Researcher: The target is small ribosomal subunit protein uS8c: MVNDTIADMLTGIRNANLAKHKVARVKATKITRCLANVLKEEGLIQNFEEIENNLQNELLISLKYKGKKRQPIITALKRISKPGLRGYANHKELPRVLGGLGIAILSTSSGIMTDQTARHKGCGGEVLCYIW

The starting design is an 80-residue minibinder: EDRYERKRLERAVEYLEELRRELRAIIRSGDRSARARRRVAALKREIRKTKGLILENLKKYLEDDPDDTEFARRVLRKLQ

A model of the two together, with the target as the first chain:
């Protein structure tokens, strides 16, 4: 198993969405809390809460579905930056996902934020993932 | 609930406007180089693609919120 907490979180959300589950359970770390908060602020998830678990706390992420078909709000999640293949972008080269219909999430010196927020603040950073 | 869908469409419209601003800037500059012509062609393709994506997703949005006609009209005006 690869020790990539971000990739694990994205996979957990993807699997829960495919199964039409109401919640996804992921490890609670500083980075996953930040990612969950961005997802909540963007409206991609309903909410999240942290729960106690023996050695490792977890986040319960309340997933969103839309329409009569109950399709997941989150269509896809793609891990971008990896060990040995880091994806950095300066503020002039910030990615656009599906012409703005999706988002990129970045790790910047000012915190974890979307490509839109990073563009507004004029900062770049490591591109963690794309979500659409 | 529809807040996310509005945000998606608004981001896409902002991108469309950015593409149009770049296209107008190249045309206004008078640059007729091969590089400029290639960039103009790429911008026109991306504009068409982005407009198509906005229309498709606006249609889906209205399936769920058929009464939000003011937002829909605003988006459609920007596609022109």

How does it sit?

Modeller: All structures and binding outcomes here are computed predictions, not measurements. The binder's first helix makes most of the contacts. Its Y4 rests against target G43, L44 and I73, while R8 and A12 meet the target loop at L101. Salt bridges join binder E5 to target K66, binder K7 and R11 to target E42, and binder E18 to target R96. From the second helix, L53 and N57 also reach target L101.

Researcher: Is a candidate with E5L and Y15E a better binder than the start?

Modeller: No, it is predicted to be poorer. The changes remove the charge paired with target K66 and the ring lying against target R96 and G99. The candidate has no reliable pose, so its new contacts are uncertain and neither change can be singled out.

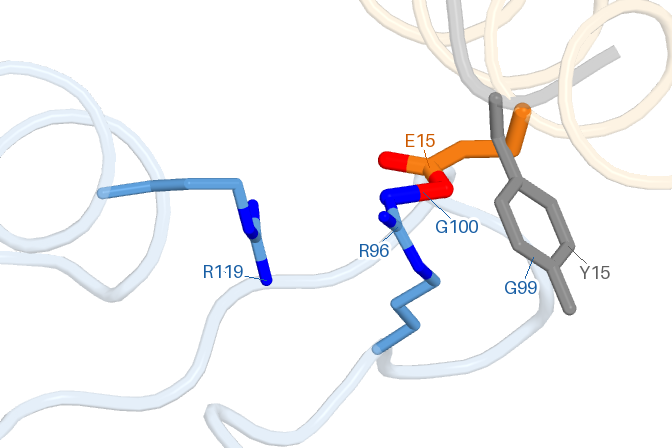
Y15E near target R96 and G99, with the old side chain gray, the new one orange and target residues blue. Throughout, dashed lines are the polar contacts of just the one model drawn; the text follows the consensus of the predictions, so the two can differ.

Researcher: Do R3F, R8H and R11M tighten or loosen the complex?

Modeller: They loosen the modelled complex greatly. Binder R3 only grazes target E41, but R8 and R11 hydrogen-bond to the target loop's backbone, and R11 pairs with target E42. Losing those two arginines plausibly costs most, though the replacements cannot be placed with confidence.

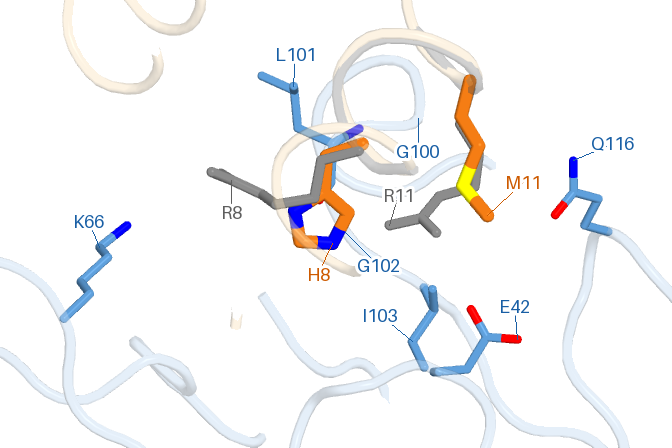
R11M and R8H laid onto the earlier pose, near target E42, G100 and L101.

Researcher: Does Y15N weaken the interaction?

Modeller: No, the predicted interaction tightens greatly, and this candidate becomes the incumbent. Tyrosine simply leans on target R96 and G99. Asparagine keeps those contacts and adds hydrogen bonds to R96 and the G99 backbone, although binder K7 loses its salt bridge. A short amide seems well suited to backbone left accessible by glycine's lack of a side chain.

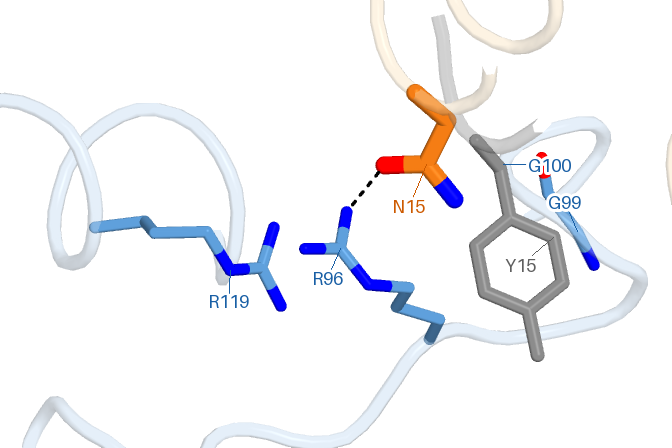
Y15N beside target R96 and G99.

Researcher: Is binding gained or reduced with E1D and E10N?

Modeller: Gained, in the prediction, and both carry forward. At the binder's tip, D1 forms a salt bridge with target K64 that the longer glutamate lacks. Position 10 makes no lasting contact either way. The bridge may explain the gain, but the changes are not separated.

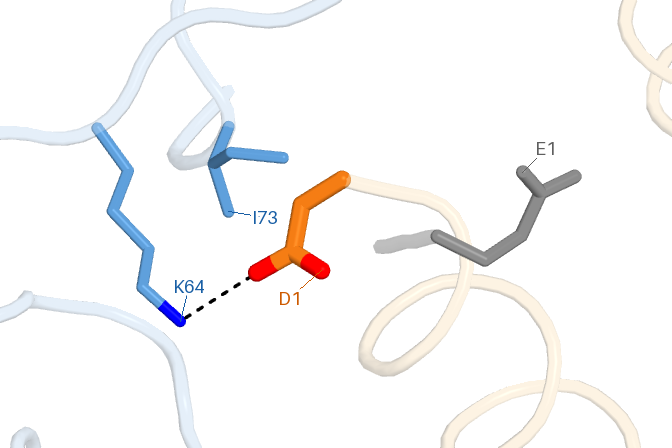
E1D near target K64 and I73, with the old binder laid onto the new pose.

Researcher: How does the R8L candidate bind compared with the incumbent?

Modeller: It is predicted to bind far more weakly. Leucine still touches target L101 but cannot hydrogen-bond to its backbone through the side chain, and binder R11 and A12 also lose contacts with that loop. Arginine apparently supplies something that hydrophobic contact alone cannot.

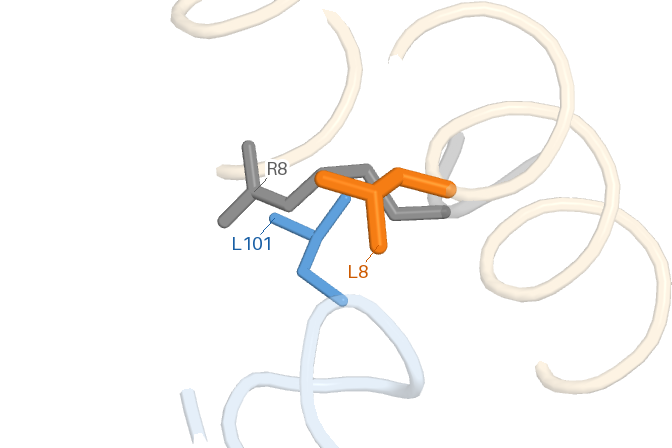
R8L beside target L101.

Researcher: Do D1A and L53E reduce binding?

Modeller: Yes, predicted binding falls sharply. Alanine gives up the bridge to target K64. On the second helix, E53 keeps leucine's contact with target L98 and adds a hydrogen bond to the target's G99 backbone. Holding a charge beside hydrophobic L98 may cost more than that bond returns, though either change could contribute.

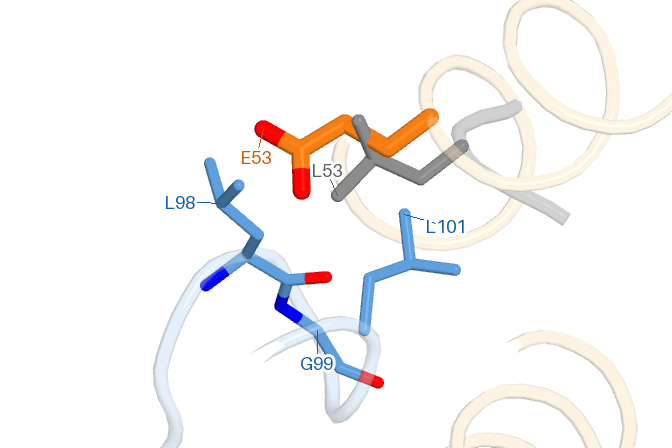
L53E near target L98, G99 and L101.

Researcher: Do D1E and A12S make a better binder?

Modeller: No, the candidate is predicted to be on par with the incumbent, which stays. Serine keeps alanine's contacts with target G100 and L101 and hydrogen-bonds to the G99 backbone, while E1 loses the bridge to target K64. The effects may cancel, or both may be small.

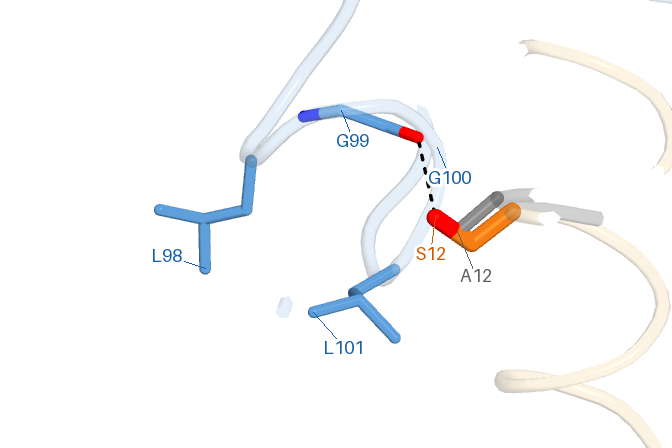
A12S against target G99, G100 and L101.

Researcher: Do Y4W, L9F and E18D tighten or loosen the complex?

Modeller: They tighten the modelled complex, and all three carry forward. Tryptophan keeps tyrosine's contacts and extends to target E42, G102, I103 and W132. F9 settles against target L101, which leucine only brushes, and D18 preserves the bridge to target R96. Binder K7 also regains its bridge to target E42. The larger aromatic side chains probably cover the surface more fully, but no single change can take the credit.

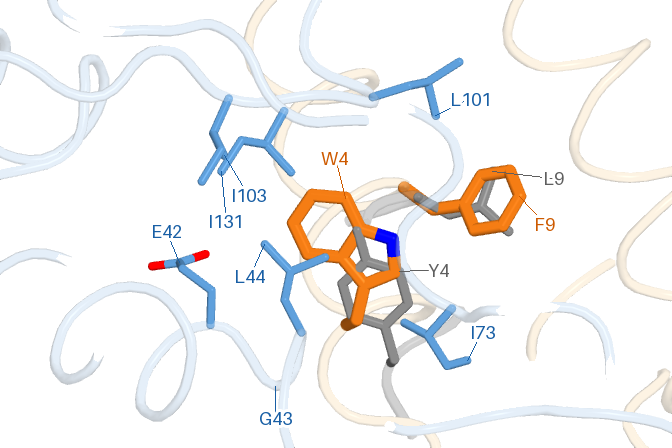
Y4W and L9F with target residues including L44, I73, L101 and I103.

Researcher: Does N57R weaken the interaction?

Modeller: Yes, the predicted interaction is much weaker. Either residue reaches target L101 from the second helix, but with arginine, binder F9 loses its contact there and binder E5 loses its bridge to target K66. The longer, charged side chain may disturb its neighbours on the first helix.

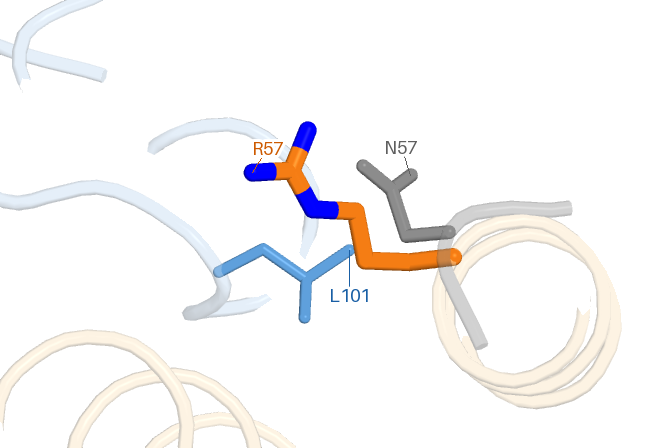
N57R beside target L101.

Researcher: Is binding gained or reduced with F9L and N15Y?

Modeller: Reduced, in the model. Both restore starting residues: L9 scarcely reaches target L101, and Y15 lies against target R96 and G99 without asparagine's hydrogen bonds. That agrees with the earlier gain from Y15N alone, though the share owed to position 9 is unknown.

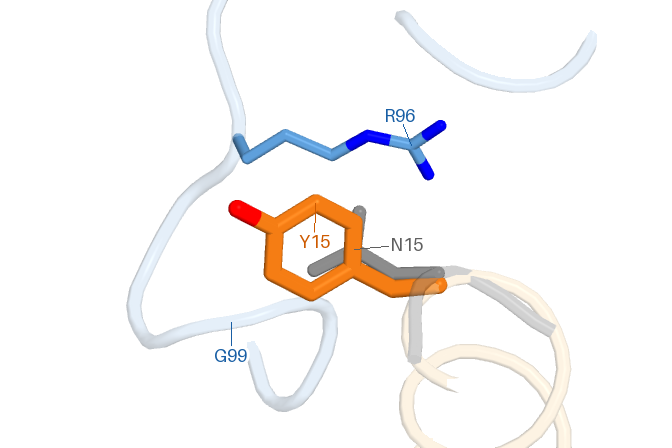
N15Y beside target R96 and G99.

Researcher: How does a candidate with K49R and I54V compare?

Modeller: It is expected to bind about as the incumbent does, so neither change is kept. On the second helix, R49 skims target L98 and G99, where lysine has no stable contact. Position 54 only brushes target L101 with either side chain.

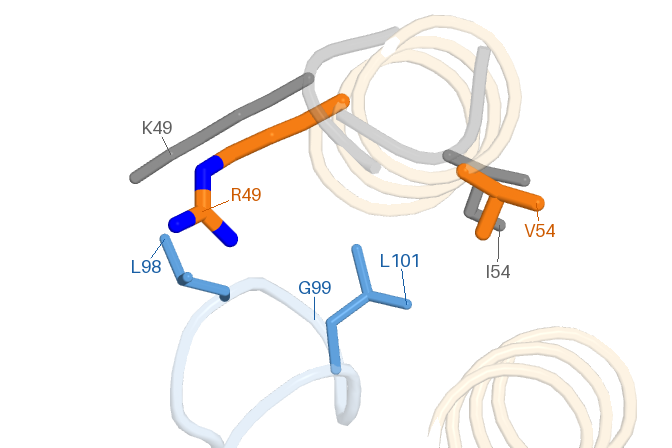
K49R and I54V near target L98, G99 and L101.

Researcher: Does I54V alone reduce binding?

Modeller: No, predicted binding holds. Valine is one carbon smaller than isoleucine, and with so faint a contact to target L101, that carbon seems dispensable.

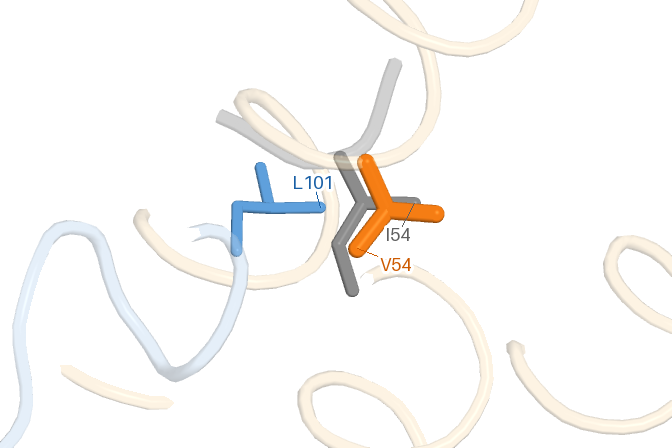
I54V near target L101.

Researcher: Is the R45A candidate a better binder?

Modeller: No, the predictions put it level with the incumbent. Neither arginine nor alanine at this second-helix position engages the target consistently, which probably explains the tolerance.

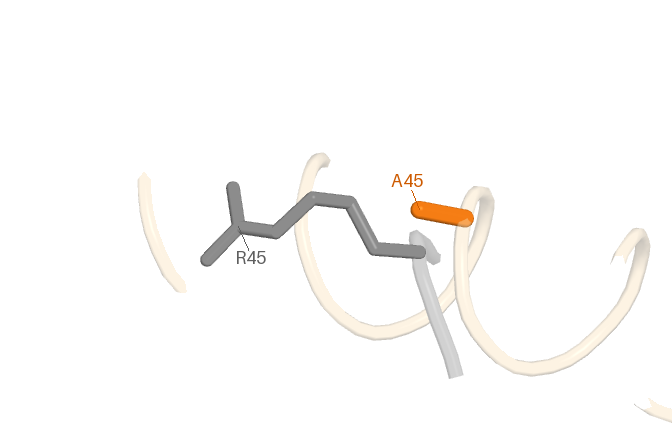
R45A, with no target residue close enough to be drawn.

Researcher: Does K49R alone tighten or loosen the complex?

Modeller: Neither; modelled binding is essentially unchanged. Arginine preserves the positive charge, and its glancing approach to target L98 and G99 appears to add little.

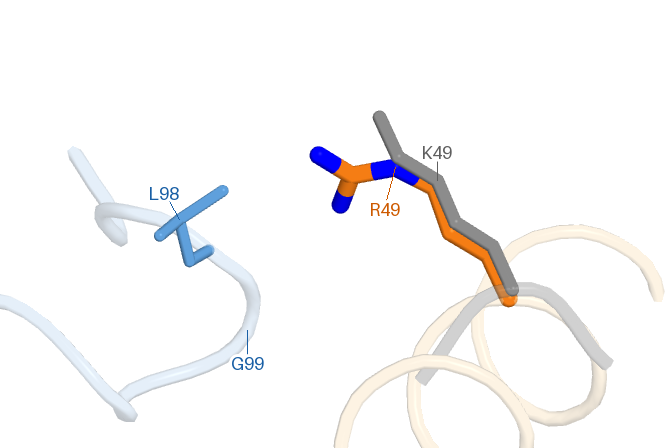
K49R near target L98 and G99.

Researcher: Do R8M and F9V weaken the interaction?

Modeller: Yes, the predicted loss is large. Methionine touches target L101 as arginine does, but valine loses phenylalanine's contact there. Binder R3, K7 and A12 lose contacts, including K7's bridge to target E42, while binder R11, E14 and L53 gain others. The interface seems to settle into a poorer arrangement. This echoes R8L, though F9V may share the responsibility.

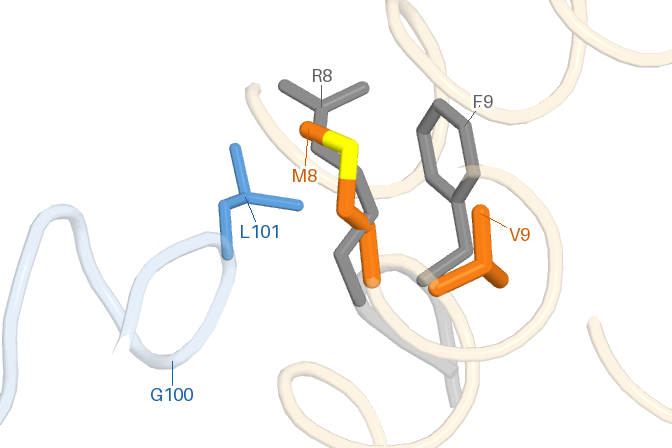
R8M and F9V near target G100 and L101.

Researcher: Is binding gained or reduced with R11Y and D18P?

Modeller: Predicted binding is reduced. Tyrosine stays against target G100 and Q116 and hydrogen-bonds to target R119, but gives up arginine's bridge to target E42 and its bond to the G100 backbone. Proline removes the bridge to target R96 and tends to distort helices. Either change could account for the loss.

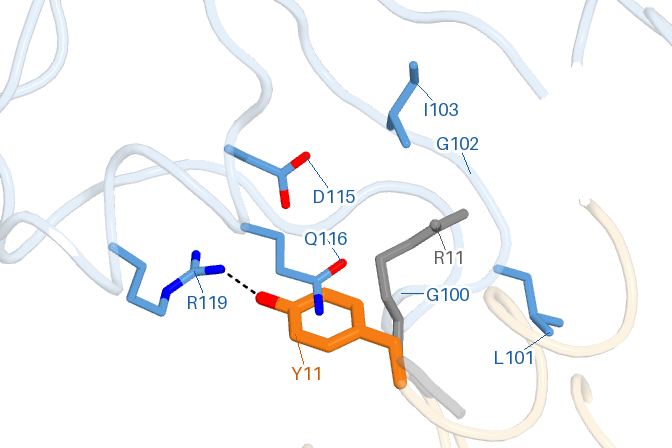
R11Y near target G100, Q116 and R119.

Researcher: How does a candidate with R21A and I54V bind?

Modeller: Much like the incumbent, according to the model, so it is not adopted. Position 21 on the first helix has no lasting target contact before or after, and position 54 again only grazes target L101.

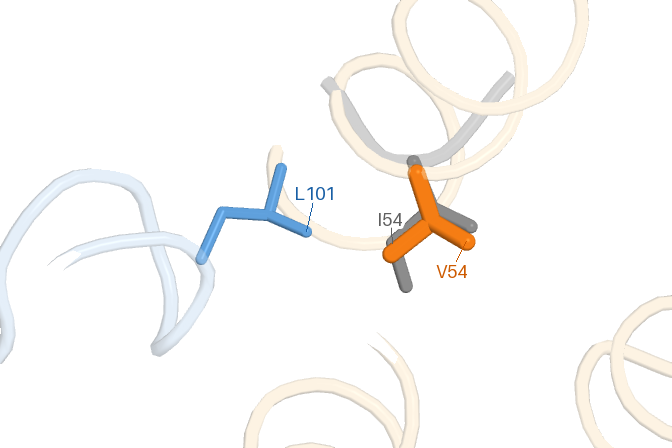
I54V beside target L101.

Researcher: Which design is best overall?

Modeller: The one carrying E1D, Y4W, L9F, E10N, Y15N and E18D. It is predicted to bind far better than the start, with a confidently modelled interface: DDRWERKRFNRAVENLEDLRRELRAIIRSGDRSARARRRVAALKREIRKTKGLILENLKKYLEDDPDDTEFARRVLRKLQ

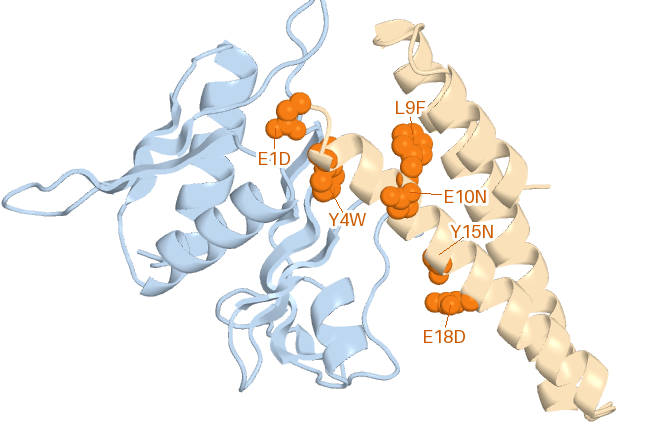
The whole final complex, with the target pale blue, the binder pale orange and side chains that differ from the start as orange spheres.

Researcher: What does this target want from a binder?

Modeller: The predictions favor a helix that combines hydrogen bonding and close packing along the target loop from R96 to G102. The clearest gain comes from a small amide at binder position 15, bonding to target R96 and the G99 backbone. They also favor tryptophan at 4, over the patch around target L44, I73 and I103, and phenylalanine at 9, against target L101, though that evidence comes from combined changes.

Arginine is preferred at binder position 8 and probably at 11. The favored design also matches charges, with K7 and R11 facing target E42, and acids at 1, 5 and 18 facing target K64, K66 and R96.

The predictions argue against a hydrophobic replacement at binder position 8, arginine in place of the compact N57 and, less certainly, an acid in place of L53 or proline at 18. The changes tried at peripheral positions 21, 45, 49 and 54 make little predicted difference.